# Reshaping a nanobody interface against peptide deformylase

The target is peptide deformylase, the enzyme that removes the formyl group from the start of newly made proteins.

Target sequence: MALRHIVTEGDEILRKHCREVTEVTDRIRQTMTDMLETMRAEFGVGIAAPQVGIMRRMFVAEPEPGRVYYMINPVILEQSGSQTGDEGCLSVPGLIGTVDRPSHIKIEALDLDGVRQTYEFDDFDARVMCHEYDHLEGILYTDKATNVREAIEEADEEGVPSDEKKQDGSN

Starting nanobody (VHH): QLQLVESGGGLVQAGGSLRLSCTASGSTFIMGWFRQGPGKEREFVAYISVSNGVTYYADSVKGRFTISRDNAKNTLYLQMNSLKSEDTAVYYCAAVSRSDLYGYLVWGKGTRVTVSS

This is the structural model for those sequences.
Amino acid sequence: MALRHIVTEGDEILRKHCREVTEVTDRIRQTMTDMLETMRAEFGVGIAAPQVGIMRRMFVAEPEPGRVYYMINPVILEQSGSQTGDEGCLSVPGLIGTVDRPSHIKIEALDLDGVRQTYEFDDFDARVMCHEYDHLEGILYTDKATNVREAIEEADEEGVPSDEKKQDGSN
Amino acid sequence: QLQLVESGGGLVQAGGSLRLSCTASGSTFIMGWFRQGPGKEREFVAYISVSNGVTYYADSVKGRFTISRDNAKNTLYLQMNSLKSEDTAVYYCAAVSRSDLYGYLVWGKGTRVTVSS
Repeated sequence: MALRHIVTEGDEILRKHCREVTEVTDRIRQTMTDMLETMRAEFGVGIAAPQVGIMRRMFVAEPEPGRVYYMINPVILEQSGSQTGDEGCLSVPGLIGTVDRPSHIKIEALDLDGVRQTYEFDDFDARVMCHEYDHLEGILYTDKATNVREAIEEADEEGVPSDEKKQDGSN
Repeated sequence: QLQLVESGGGLVQAGGSLRLSCTASGSTFIMGWFRQGPGKEREFVAYISVSNGVTYYADSVKGRFTISRDNAKNTLYLQMNSLKSEDTAVYYCAAVSRSDLYGYLVWGKGTRVTVSS
């Protein structure tokens, strides 16, 4: 397992347009495997290549654990409906914001074998795919969000052990 | 508000076993464990999907640790076998609800595991 460094807001790579993958090679497959492992280690549901410093049009999504989508050269063919919900991003740590998205999308992409696949997604799954697709265009969710705010449990994320803390209401 | 309470940490000899528990006060989508060893950054250990039981493990613990969950008790377990000195750490329970996207984790306060040689 090769965990990759996650690029955070302020780095120019998050604002660039990614290049298409010309061939699905063993190097591309290994890169996407590393992206999946990096995503899972953060309890994430999606990760795009620019978030790990790679300017290729590919992302990995796992909106439901055990169901992995490898999306190479994705194209959104259709989108419809609307939904409103909170998003956060591994590249914008500590923040969440409210984002409007289509509630249904049709998306086409190559899989790890280089085979063209067509998918339809609804609701949360569609939100994940739109979020990751935006990264390939240099778009962060904060560009589209309202009510951007700190995540609720951020202060406790620094990991003071409960069996070492004195009882004093510091939660 | 989701709260996570860990227990089961302690001192154990190398080669020994411990079982950690984490009880959640509300709905979760993914539950799992992280750890932070002395002088190290916090690292992923394992997670389990609440709905379908799918599990993932860090390479460093694969084959030695088993994550599981009791749905009726809303309790997460980590069975740690064949413990090594490098497993010494504070172990944190963490969880995501379905409404939280990307790395917004609710954390427990942690439980200390010390592995002596």

Each effect described here rests on how a structure prediction model rates the interface, so structures and outcomes are computed, not measured. Residues are numbered sequentially along each chain, not by an antibody scheme.

The starting design gathers around two target loop residues. Binder I30, F34, F44, Y47, A94, V96 and L105 surround target F43, while binder F29, I30, S49 and V54 rest against target P65. Binder Y56 hydrogen-bonds to target R40 and E62. From the binder's CDR3 loop, L101 meets target E87 and G88, Y102 reaches target H131 and E132, and Y104 lies against target A151 and I152. This design is the first running best.

## 1. I30→R + S97→T

The candidate I30→R + S97→T underperforms the start in silico by a wide margin. Binder I30 touches both target F43 and P65, whereas arginine makes only a hydrogen bond to the F43 backbone. The pose moves, and binder V54 leaves target G66. Neither serine nor threonine at binder position 97 holds a steady contact, so lost nonpolar packing is a plausible cause, though an effect on loop shape is also possible.

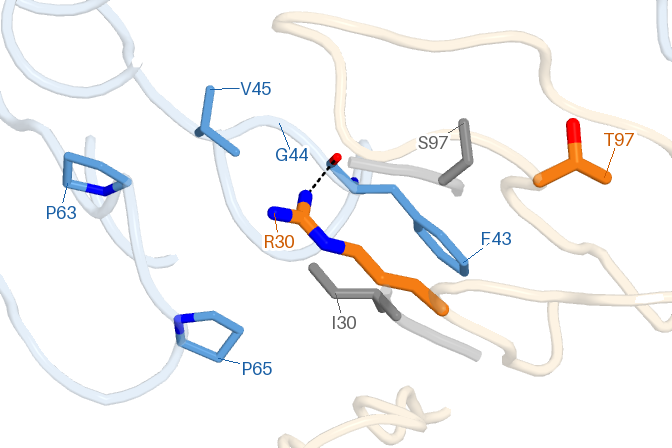
Binder I30→R and S97→T are shown near target F43 and P65, with old side chains gray, new ones orange and target residues blue. These views use one predicted model apiece and draw its polar contacts as dashes; the description keeps to bonds found in a majority of the models.

## 2. S49→F + R98→I + V106→R

With S49→F + R98→I + V106→R, the design greatly underperforms in silico. In the running best, binder S49 sits against target P65, binder R98 has no stable partner, and binder V106 grazes target E153. Phenylalanine may be too bulky beside the proline, but the candidate cannot be placed reliably, so its contacts are unknown.

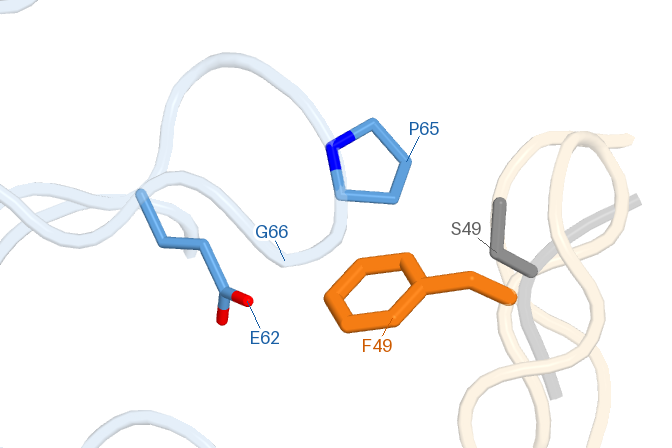
Binder S49→F is shown with target E62, P65 and G66.

## 3. R98→Y + Y102→V + L105→H

Combining R98→Y + Y102→V + L105→H gives a candidate that underperforms severely in silico. No dependable pose emerges. Binder Y102 ordinarily nestles among target V45, G46, G88, C89, H131 and E132, hydrogen-bonding to the last, and valine has neither its reach nor its hydroxyl. Histidine also puts a more polar group where binder L105 meets target F43. Any of the swaps could contribute.

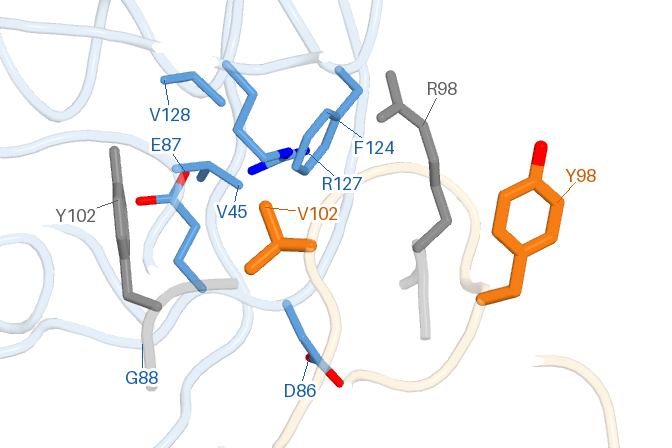
Binder Y102→V and R98→Y, laid onto the earlier design's pose, appear with target V45, D86, G88 and F124.

## 4. I30→F + R98→L + L101→K

In silico, I30→F + R98→L + L101→K heavily underperforms the running best. The swaps enlarge binder I30 beside target F43 and P65 and put a positive charge where binder L101 leans on target E87. Lysine might seem a natural partner for that glutamate, but the prediction offers no trustworthy arrangement in which to look for a salt bridge.

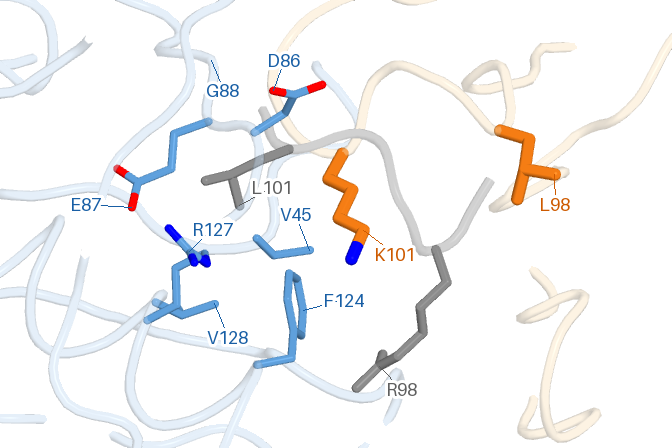
Binder L101→K and R98→L are drawn with target D86, E87, G88 and F124.

## 5. I30→L + Y47→F + Y104→R

The swaps I30→L + Y47→F + Y104→R underperform in silico. Binder L30 keeps target F43 but loses P65, while binder F47 retains target R40 and F43 and picks up P65. Binder R104 gives up tyrosine's packing against target A151 and I152 and lands near target R149, where the like charges probably repel. The nanobody also shifts, separating its V54 from target G66 and its V96 from target F43.

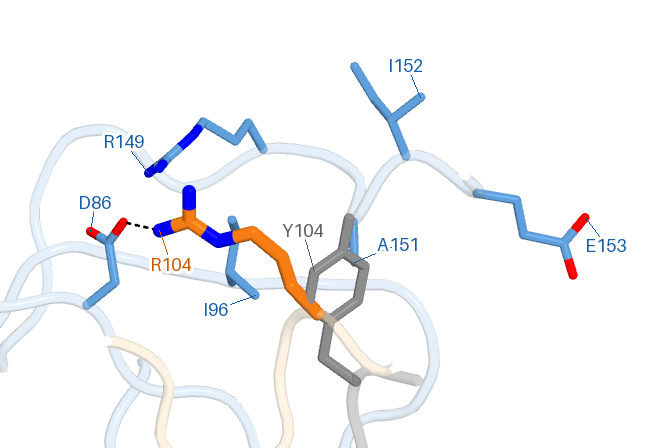
Binder Y104→R is shown beside target R149, A151 and I152.

## 6. Y102→D + L105→A

Making Y102→D + L105→A leaves the design underperforming in silico. Of the broad surface covered by binder Y102, aspartate keeps only target C89, and a negative charge near target E132 replaces the hydrogen bond. Binder A105 hardly reaches target F43, and binder V54 loses target G66. Both swaps shed packing, and repulsion likely adds to the cost.

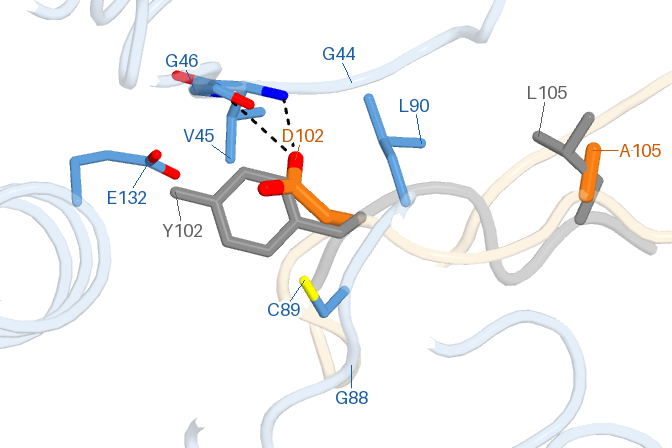
Binder Y102→D and L105→A appear with target V45, C89 and E132.

## 7. R98→V + L101→Y + Y104→W

The candidate R98→V + L101→Y + Y104→W underperforms sharply in silico. Larger aromatics replace binder L101, which lies on target E87, and binder Y104, which lies on target A151 and I152. Bigger rings can bury more surface only if there is room for them. Crowding is one possibility, but the modelled placement is too uncertain to reveal a cause.

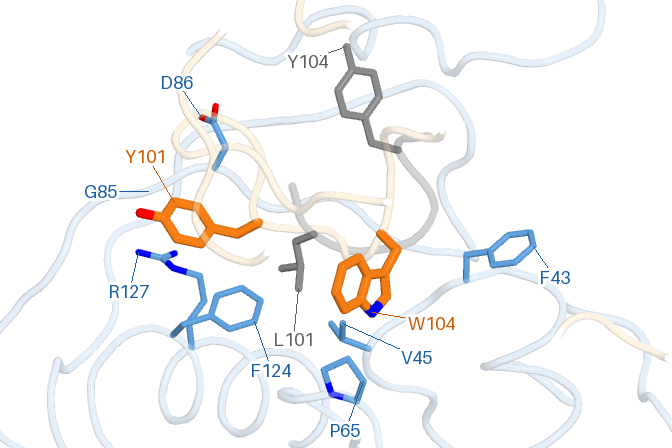
Binder L101→Y and Y104→W are shown with target F43, V45, D86 and F124.

## 8. G32→W + S49→K

Together, G32→W + S49→K underperform by a large amount in silico. Despite its size, binder W32 only brushes target F43 and V45, and binder K49 touches target P65 as serine does. The losses appear elsewhere: the pose changes, binder F44 leaves target A41 and F43, and binder Y47 leaves target R40. Bulk at these small positions seems to push the nanobody's framework out of place.

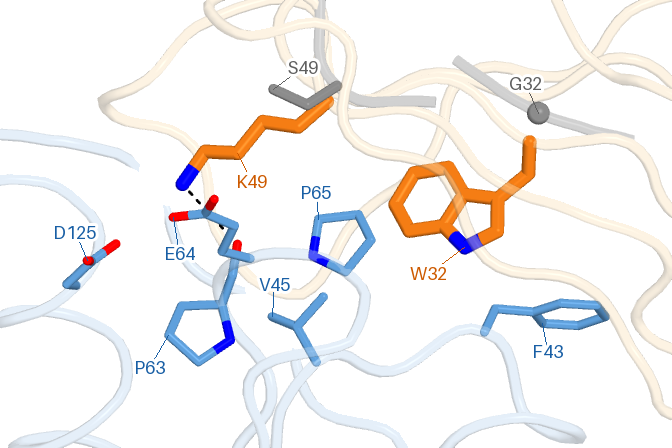
Binder S49→K and G32→W appear near target F43, V45 and P65, with the old binder laid onto the new pose.

## 9. R98→L + L105→V

The pair R98→L + L105→V strongly underperforms in silico, and the start remains the running best. Binder V105 still meets target F43, and binder position 98 has no persistent contact before or after. The pose moves, but the contacts do not explain so large a drop.

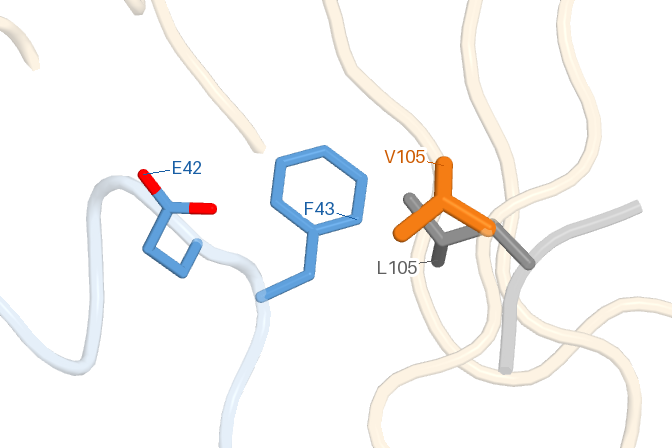
Binder L105→V is drawn with target E42 and F43.

## 10. L101→S + Y102→W + Y104→N

The candidate L101→S + Y102→W + Y104→N outperforms the start in silico, and all three swaps carry forward. Binder W102 gives up tyrosine's contacts with target G46, C89 and E132, including the hydrogen bond. It keeps target V45, G88 and H131 and adds E87, F124, R127 and V128. The broad indole ring plausibly suits this partly nonpolar helical surface.

The neighbors adjust as the pose shifts. Binder S101 forms a backbone hydrogen bond with target V45, replacing leucine's bond to target G88 and its packing on E87. Binder N104 stays against target A151 and hydrogen-bonds to the backbone of target G94. Because the swaps arrive together, the gain belongs to the set.

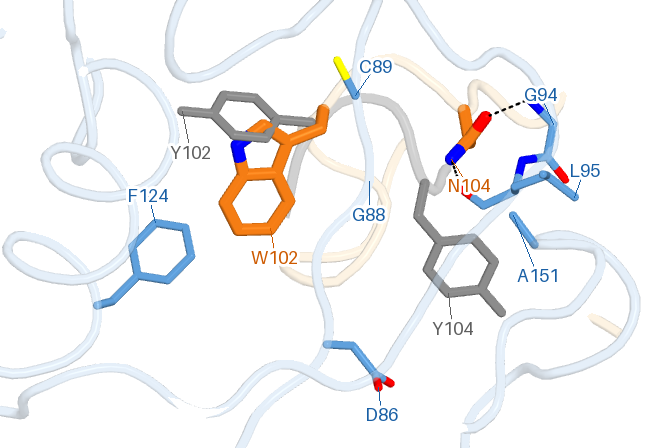
Binder Y102→W and Y104→N are shown with target G88, G94, F124 and A151.

## 11. G26→P + S49→V

Against the new running best, G26→P + S49→V underperforms drastically in silico. Binder G26 makes no lasting target contact, but proline would restrict the backbone leading into CDR1. Valine adds a branched, nonpolar group where binder S49 meets target P65. With no reliable pose, backbone strain and crowding both remain conjecture.

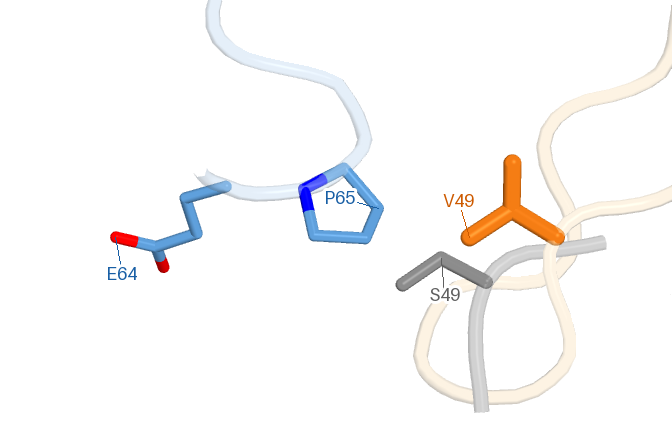
Binder S49→V appears beside target E64 and P65.

## 12. S101→P + W102→Y + L105→P

With S101→P + W102→Y + L105→P, the design underperforms in silico. Binder Y102 regains the hydrogen bond to target E132 but lacks tryptophan's contacts with target E87, F124, R127 and V128. Binder P101 touches target F124 but, having no amide hydrogen, cannot donate a backbone hydrogen bond, and the link to target V45 disappears. Binder P105 only skims target F43 in the altered pose. The recovered bond apparently does not offset these changes.

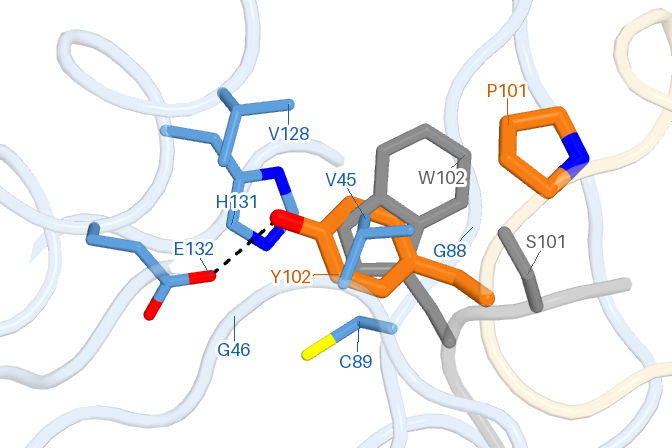
Binder W102→Y and S101→P are drawn with target V45, V128, H131 and E132.

## 13. V50→T + L105→K

In silico, V50→T + L105→K outperforms the running best, so both swaps are kept. Binder K105 preserves leucine's packing on target F43 while adding a salt bridge to target E42 and a hydrogen bond to its backbone. Lysine fits such an edge chemically, with a hydrocarbon stem for the ring and a charged tip for the acid. Binder V106 also gains contact with target I152. Binder position 50 has no steady partner either way, which makes lysine the likelier contributor, although it is not tested alone.

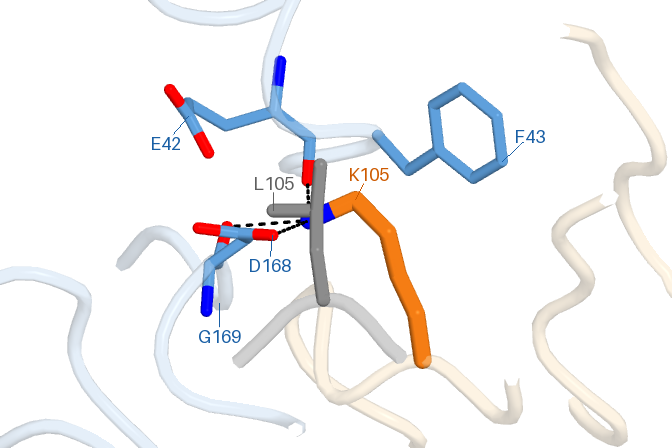
Binder L105→K is shown with target E42 and F43.

## 14. W102→Y + K105→L

Restoring two starting residues through W102→Y + K105→L underperforms in silico. Binder Y102 holds target V45, E87, G88 and F124, but loses target R127, V128 and H131, along with the hydrogen bond that tryptophan now makes to the target D86 backbone. Binder L105 keeps target F43 and forfeits E42. As the pose adjusts, binder N52 bonds to target E64 and binder R98 replaces binder D100 against target F124, seemingly without making up the difference.

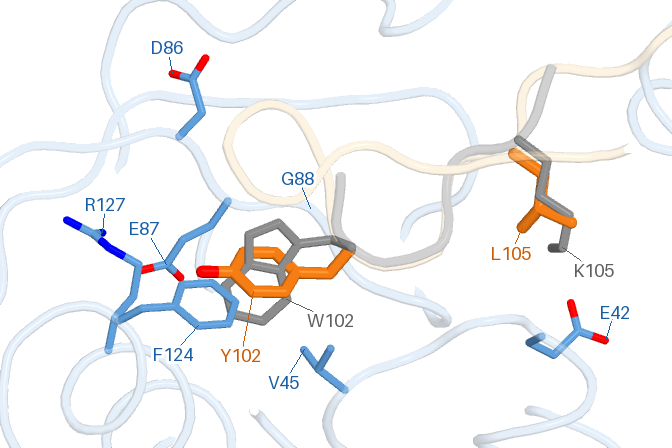
Binder W102→Y and K105→L appear with target E42, D86, F124 and R127.

## 15. G32→K + Y47→E

The candidate G32→K + Y47→E underperforms by a wide margin in silico. In the running best, binder Y47 rests on target F43 and binder G32 lies just within reach of it. Placing charges around that nonpolar ring is probably costly, though the candidate has no credible pose to confirm this.

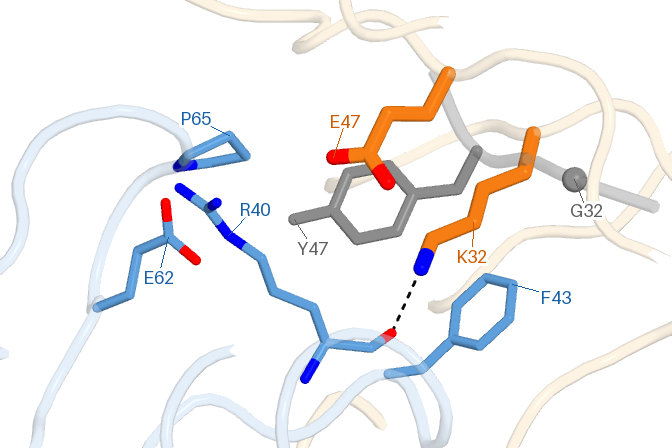
Binder Y47→E and G32→K are shown with target R40, F43, E62 and P65.

## The final design and what the predictions favor

Candidate 13 is the overall best and greatly outperforms the start in silico, with a confidently predicted interface. It carries V50→T + L101→S + Y102→W + Y104→N + L105→K.

Final sequence: QLQLVESGGGLVQAGGSLRLSCTASGSTFIMGWFRQGPGKEREFVAYISTSNGVTYYADSVKGRFTISRDNAKNTLYLQMNSLKSEDTAVYYCAAVSRSDSWGNKVWGKGTRVTVSS

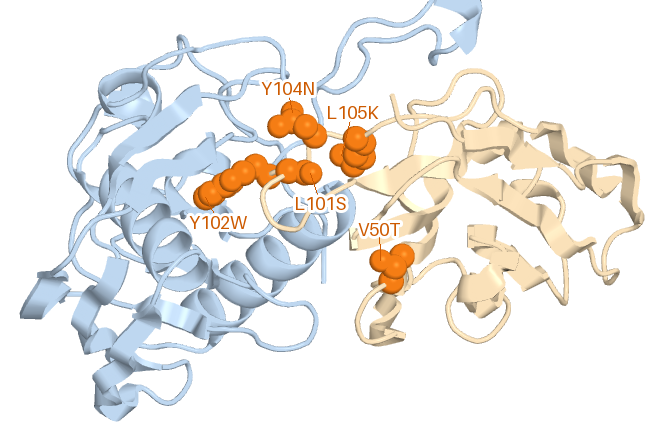
The whole final complex shows the target in pale blue and the binder in pale orange, with side chains that differ from the start as orange spheres.

The predictions favor a nonpolar and aromatic cradle for target F43, built from binder I30, F34, F44, Y47, A94 and V96. Beside it, binder F29, I30, S49 and V54 cover target P65, while binder N52 and Y56 supply hydrogen bonds. Small residues appear preferable at binder positions 32 and 49: every candidate that enlarges either underperforms heavily, though always with another swap present.

In the binder's CDR3, the favored combination is a large aromatic, W102, reaching target F124, R127, V128 and H131, with small polar S101 and N104 nearby. At binder position 105, the predictions favor lysine, introduced alongside T50, which both covers target F43 and pairs with target E42. Binder R98 also looks worth keeping. It forms a salt bridge with target D86 in the final model, and every combination that replaces it fares far worse, even though it has no steady contact at the start.

The predictions argue against burying charge in the cradle, shortening binder side chains 102 and 105, and placing like charges near target E132 or R149. Since every candidate combines swaps, these preferences describe groups of changes more firmly than any single residue.